# Fitting an antibody to the helices of a PspA/IM30 family protein

The surface this antibody Fv covers is largely helical, with acidic and basic side chains set among hydrophobic ones. It belongs to our target, a PspA/IM30 family protein from a Solirubrobacterales bacterium.

Target sequence: MGIFGRGGSGGRERRAMRKHLEELDDLRRKNLGELGRMTVEMSREGSFDRRLLSEKAGEVASIDREADLVARGIEEGLSLEELEDLARREDGSSSAAAE

Starting binder: VH: EVQLVQSGAEVKKPGASVKVSCKASGYSSFSSSIHWVRQAPGQGLEWIGGIVPKYNYTIYRRKFQGRVTMTADTSTSTVYMELSSLRSEDTAVYYCARAYFGVVDYWGQGTLVTVSS VL: DVQVTQSPSSLSASVGDRVTITCRSSQSVDRDDLDSSLSWYLHKPGKAPQLLIYEISDRASGVPDRFSGSGSGTDFTLTISSLQPEDFATYYCMQKDKFRLTFGQGTKVEIK

The two are predicted to dock like this:
């Protein structure tokens, strides 16, 4: 049992999930801003580094995937423990193979 | 069980740099970040900055902007904090700490960095 | 920038005493506020800090009932209802604003 425990607070856990979605949204906005600045700079230089742009966009996509999992946890009424288990299953076969 | 294990004590001269490691085990990177906090002798806890290892995204306290760099090696589950242009005022115990869903819950054992001539 | 001020800076107390430590923030905190939260930590020399209270009033797993957190707006309180020998330590409040953390200056609780 993690620091949150199960006792009496589906609302507390849902509040934690909603707060995390806001943090992910802030992170997403910052990463999109950086991608935009990189794109404008490359346009001014007349040369686009496609690999670097794709890597940055991939970071945004990873943030979106995490946000989708958290939002799904809220919608399905999952505990933080259940949500962590879900996240492991979505990523765990490739992570387990790597380890 | 979550564990954060830090590298050993360091002694440095003014002007040098130090790089402290923090190896994490027993948790998923999902919705987690690592923060660095220090305590100078006789002083309170001071936040230095944080990193989201999954996205290699960093945020530094303004006081340290330009002198601190945080990086992550996801293959070894290790985060690093490098502090450059060291001064005697940087003598402190440096802690890494995990945040999960925004709650800082597990701390490393601390690393003493001593800056002296 | 968020500023967090604790009061008192130190206090002397005996085992069994009720201890109250206050924390004031320049930025309002509400349990429904998605942008910020407030936590309390215990710190002993030579040891890592230990989480006591998160989200203003929620005790971390394993933290005894004698510890309680309360407050709203900009004013927050940590209360130890009956001080035990293991509670002599320095206590910190910490405000989180998105990814940024701000600690109070600490309150040292000493044996009288």
């Amino acid at each position: 049992m993690g620091i949150f425990g199960r006792g009496g607070s589906g609302g507390r856990e849902r509040r934690a999930m909603r707060k995390h979605l806001e943090e992910l949204d802030d992170l997403r906005r910052k990463n999109l801003g950086e991608l935009g600045r990189m794109t404008v700079e490359m346009s001014r230089e007349g040369s686009f580094d496609r690999r670097l742009l794709s890597e940055k966009a991939g970071e945004v996509a990873s943030i979106d995937r995490e946000a989708d999992l958290v939002a799904r946890g809220i919608e399905e009424g999952l505990s933080l423990e259940e949500l962590e288990d879900l996240a492991r299953r979505e990523d765990g076969s490739s992570s387990a193979a790597a380890e | 069980e979550v564990q954060l294990v830090q590298s050993g004590a360091e002694v440095k001269k003014p002007g040098a740099s130090v790089k402290v490691s923090c190896k994490a085990s027993g948790y998923s990177s999902f919705s987690s970040s690592i923060h660095w906090v220090r305590q100078a002798p006789g002083q309170g806890l001071e936040w230095i900055g944080g990193i989201v290892p999954k996205y290699n995204y960093t945020i530094y306290r303004r006081k340290f902007q330009g002198r601190v760099t945080m990086t992550a090696d996801t293959s070894t589950s290790t985060v690093y904090m490098e502090l450059s242009s060291l001064r005697s005022e940087d003598t402190a115990v440096y802690y890494c700490a995990r945040a999960y869903f925004g709650v800082v819950d597990y701390w490393g054992q601390g690393t003493l960095v001593t800056v002296s001539s | 920038d968020v500023q967090v001020t604790q009061s008192p800076s130190s206090l002397s107390a005996s085992v069994g005493d009720r201890v109250t430590i206050t924390c004031r923030s320049s930025q309002s905190v509400d349990r429904d506020d998605l942008d910020s939260s407030l936590s309390w930590y215990l710190h002993k020399p030579g040891k890592a800090p230990q989480l006591l209270i998160y989200e203003i009033s929620d005790r971390a797993s394993g933290v005894p009932d004698r510890f309680s957190g309360s407050g709203s707006g900009t004013d927050f309180t940590l209360t130890i209802s009956s001080l035990q020998p293991e509670d002599f330590a320095t206590y910190y409040c910490m405000q989180k604003d998105k990814f940024r953390l701000t600690f109070g200056q600490g309150t040292k609780v000493e044996i009288k």

All structures and outcomes here are computed, not measured. Binder residues carry HC or LC for heavy or light chain, and unprefixed residues are the target's. Numbering runs sequentially along each chain. Each variant is built on and compared with the reference, the best design so far.

## HC S31R

Does arginine in place of HC S31 make the binder stick better? No, predicted binding worsens. The serine hydrogen-bonds to H20 and E66, whereas the variant cannot be placed reliably. Arginine may be too long for this polar site, despite the nearby acid.

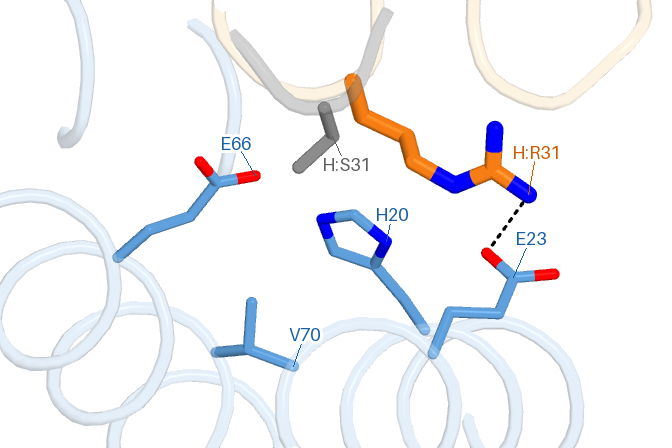
HC S31R near H20, E23, E66 and V70, with the old side chain gray, the new one orange and target residues blue. These views use one predicted model apiece and draw its polar contacts as dashes; only those that persist from model to model count as bonds in the text.

## LC F99K

How would you rate LC F99K? Most likely beneficial, by prediction, and it becomes the reference. Phenylalanine lies against E23, while lysine only grazes it. The binder shifts, gaining backbone hydrogen bonds between LC D32 and R15 and between LC S61 and I3. A positive charge plausibly suits this acidic neighborhood, though the benefit may come from the repositioning.

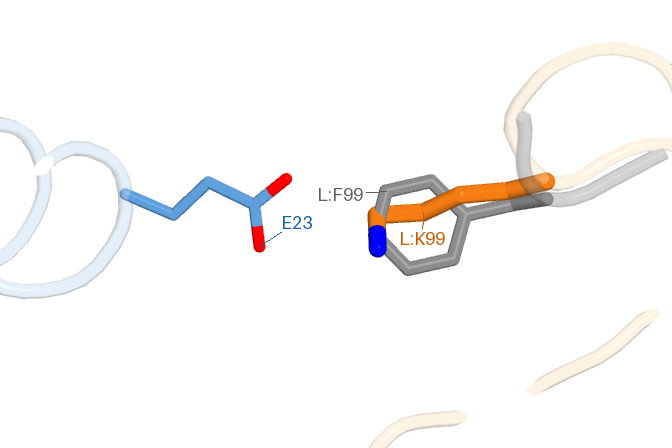
LC F99K beside E23, with the old binder overlaid on the new pose.

## HC S31N and LC D35W

Which way does binding move with HC S31N and LC D35W? Sharply downward, the prediction says. HC S31 bonds to H20 and E66, and LC D35 forms a salt bridge with K19, which tryptophan cannot do. The variant has no dependable pose, and either larger side chain could be responsible.

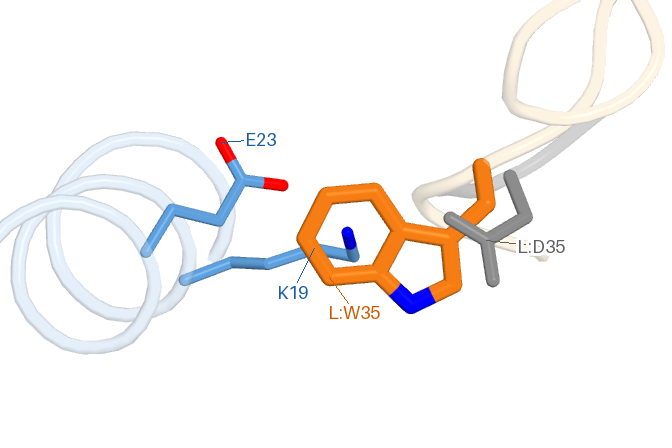
LC D35W near K19 and E23, with the variant overlaid on the earlier pose.

## HC S28H

Is HC S28H a stronger binder? No, it is predicted to be weaker. Serine rests against A87 and R88 and hydrogen-bonds to D91. Histidine touches E84 instead, and HC Y55 loses its packing against E66. The small hydroxyl seems the better fit.

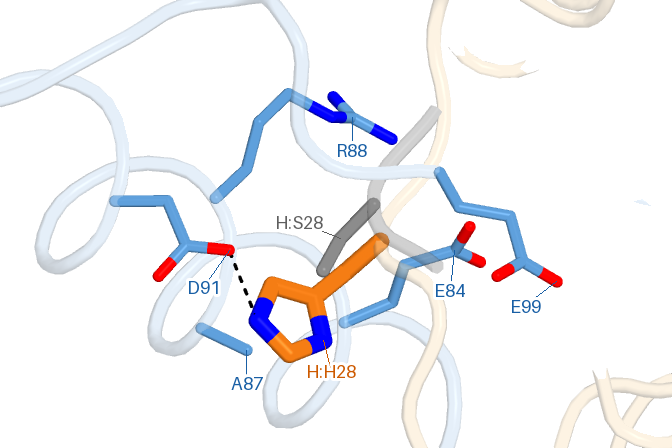
HC S28H with E84, A87, R88 and D91.

## HC Y55F

Does removing a hydroxyl through HC Y55F help? No, modelled binding stays roughly where it was. Both rings contact L24, L27, I63 and E66, but only tyrosine hydrogen-bonds to E66. The ring therefore appears to matter more than that bond.

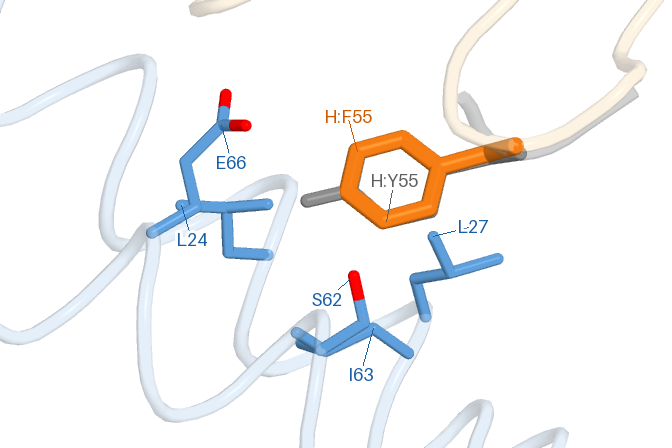
HC Y55F among L24, L27, I63 and E66.

## HC S28L and HC F101T

What do you make of HC S28L with HC F101T? The pair is predicted to be very harmful, and no reliable pose emerges. Leucine cannot reproduce the serine's bond to D91, and threonine is probably too small to replace a ring covering A16, H20, L80 and L83. We cannot separate the two effects.

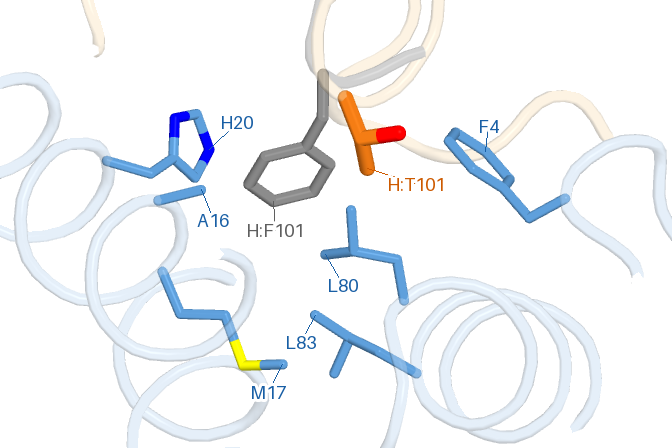
HC F101T near A16, H20, L80 and L83, with the variant overlaid on the earlier pose.

## HC F30L

Where does HC F30L take binding? Upward, by prediction, so this becomes the reference. Leucine keeps L83 and A87 while trading E66 and V70 for L69. Its branched shape may suit this hydrophobic patch. The contacts explain the gain poorly, though: HC S28 loses its bond to D91, and HC R98 approaches the similarly charged R88.

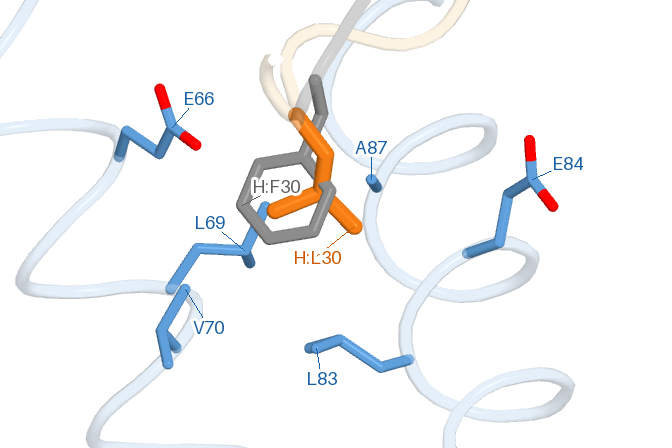
HC F30L among E66, L69, V70, L83 and A87.

## LC Y54R

Does the framework change LC Y54R give a stronger binder? No, it is expected to bind about as well. Tyrosine touches F4 and bonds to the G5 backbone, while arginine finds no lasting partner. HC Y100 and HC V103 also leave F4. New hydrogen bonds, HC K54 to S62 and LC S36 to R12, may compensate.

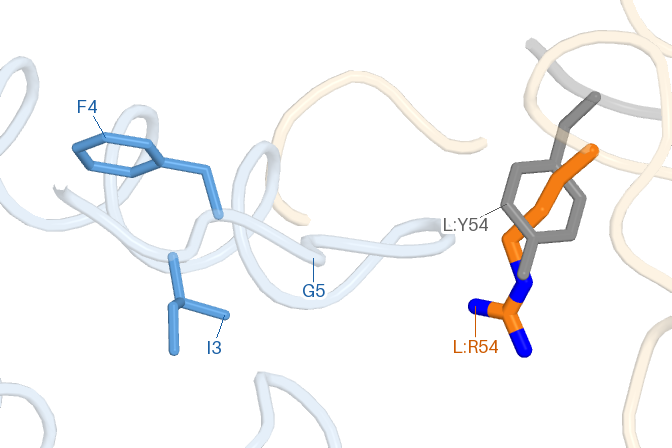
LC Y54R beside I3, F4 and G5.

## HC K54R and LC L34Q

Do HC K54R and LC L34Q tighten the grip? No, computed binding is far worse. Arginine keeps the E66 salt bridge and adds a bond to S62. Glutamine retains R15, A16 and K19 but loses R12. Leucine may better suit the hydrocarbon stems of those basic residues, but neither change is tested alone.

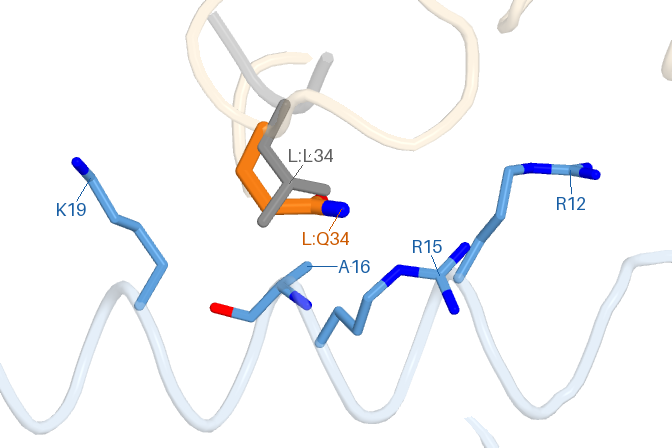
LC L34Q against R12, R15, A16 and K19.

## LC S61M

How should we judge LC S61M? Most likely neutral, by prediction. Serine hydrogen-bonds to the backbone at G2 and I3, whereas methionine leans on M1. This terminal loop seems to accept either arrangement.

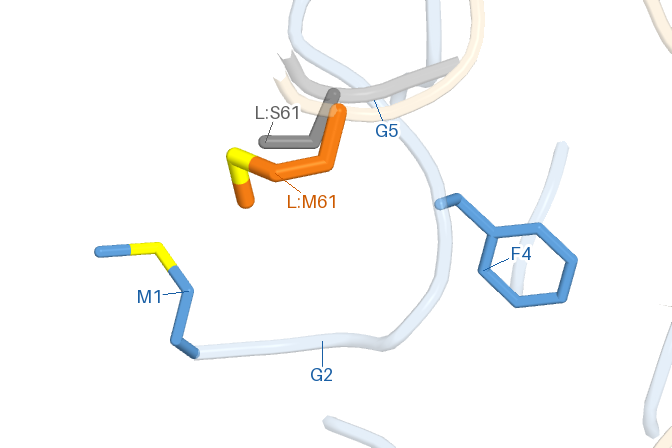
LC S61M near M1, G2, F4 and G5, with the old binder overlaid on the new pose.

## HC V103I

Does HC V103I push binding up or down? Neither, in the model. Valine touches F4, isoleucine makes no persistent contact, and HC Y106 leaves I3. These loop contacts apparently contribute little.

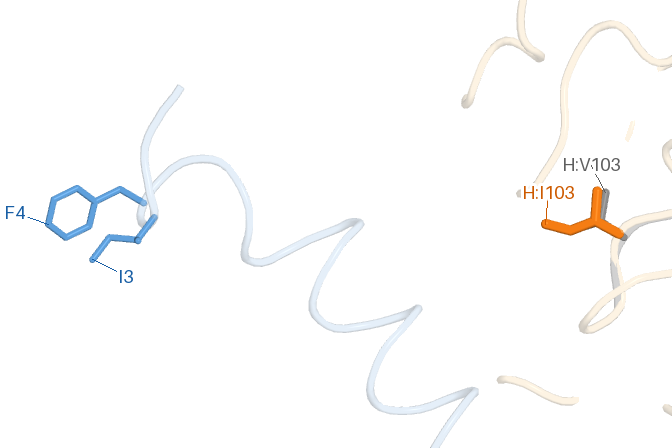
HC V103I beside I3 and F4.

## HC S29F and LC R100L

Is the binder stronger with HC S29F and LC R100L? No, it is predicted to be weaker. The serine's hydrogen bonds to D91 vanish without replacement, and HC G26 loses its bond to R88. Neither residue at LC position 100 steadily touches the target, so suspicion falls on HC S29F, though an indirect LC effect remains possible.

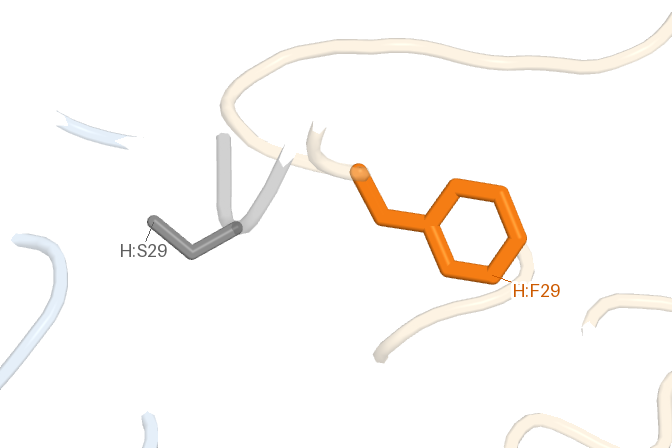
HC S29F, with the old binder overlaid on the new pose and no target residue close enough to draw.

## HC K54V

Does HC K54V help the binder hold on? No, predicted binding worsens. Lysine forms a salt bridge with E66, while the short, uncharged valine has no stable partner. Losing that charge pair is the likely cost.

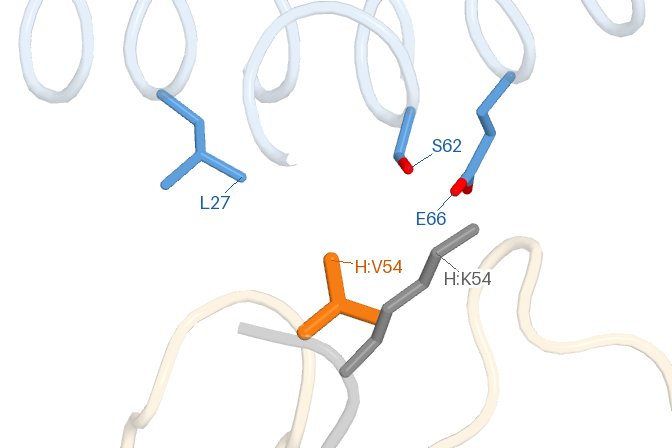
HC K54V near L27, S62 and E66.

## HC S29K and LC D33S

What is your verdict on HC S29K with LC D33S? Strongly beneficial, by prediction, and both enter the reference. Lysine turns hydrogen bonding with D91 into a salt bridge and lies along A87 and R88. LC D33 only brushes R12, whereas its replacement makes a backbone hydrogen bond with K19.

The binder also shifts, bringing HC Y55 against S62 and breaking a salt bridge between HC R98 and E84. Charge matching at D91 plausibly helps, but the credit belongs to the pair.

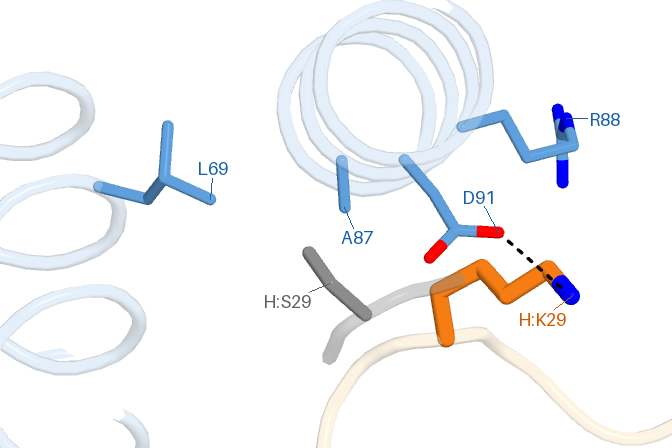
HC S29K with A87, R88 and D91.

## HC V103F and LC S61M

In which direction do HC V103F and LC S61M move binding? The model shows essentially no movement. Phenylalanine adds F4 to valine's I3 contact. Where serine merely skims the loop, methionine touches G5 and bonds backbone to backbone with I3. Extra contact here need not mean tighter predicted binding.

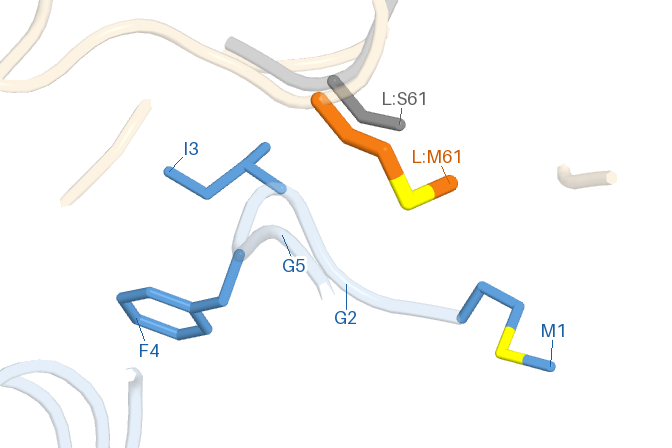
LC S61M beside the loop from M1 to G5.

## HC A99G

Is HC A99G a stronger binder? No, it is expected to bind about as well. Neither alanine nor glycine consistently touches the target, so the methyl group seems dispensable.

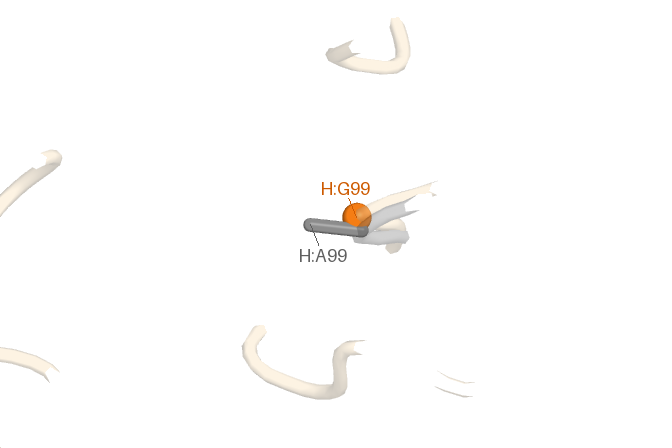
HC A99G, with no target residue close enough to draw.

## What does this target want?

The best design combines HC S29K, HC F30L, LC D33S and LC F99K. It has a confidently modelled interface and is predicted to bind far better than the start.

Final binder: VH: EVQLVQSGAEVKKPGASVKVSCKASGYSKLSSSIHWVRQAPGQGLEWIGGIVPKYNYTIYRRKFQGRVTMTADTSTSTVYMELSSLRSEDTAVYYCARAYFGVVDYWGQGTLVTVSS VL: DVQVTQSPSSLSASVGDRVTITCRSSQSVDRDSLDSSLSWYLHKPGKAPQLLIYEISDRASGVPDRFSGSGSGTDFTLTISSLQPEDFATYYCMQKDKKRLTFGQGTKVEIK

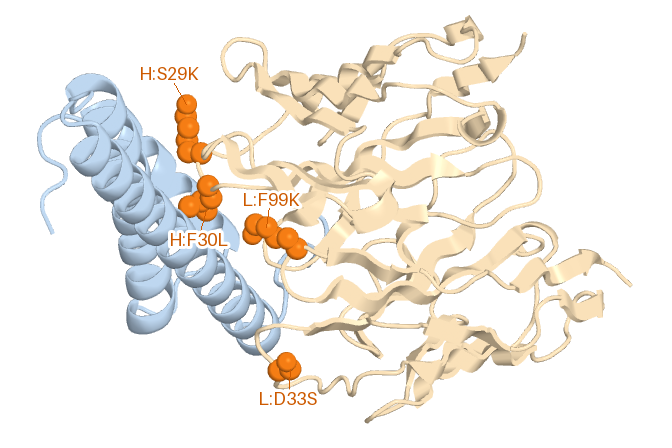
The final complex, with the target pale blue, the binder pale orange and side chains that differ from the start as orange spheres.

The predictions favor lysines facing the target's acids: HC K29 at D91, HC K54 at E66, LC K98 at D26, and LC K96 and LC K99 at E23. Conversely, LC E55 and LC D58 pair with K19 and R15. Hydrophobic packing comes from HC L30, HC F101, LC L34 and an aromatic ring at HC position 55. Several of these roles rest on modelled contacts or paired changes alone.

The predictions also favor keeping HC S28 and HC S31 small and polar, and avoiding loss of the charge at HC K54. Paired changes suggest caution about shrinking HC F101, making LC L34 polar, or placing aromatics at HC position 29 or LC position 35. Reworking contacts with the terminal loop makes little predicted difference, so the helices appear to be where side-chain choice matters most.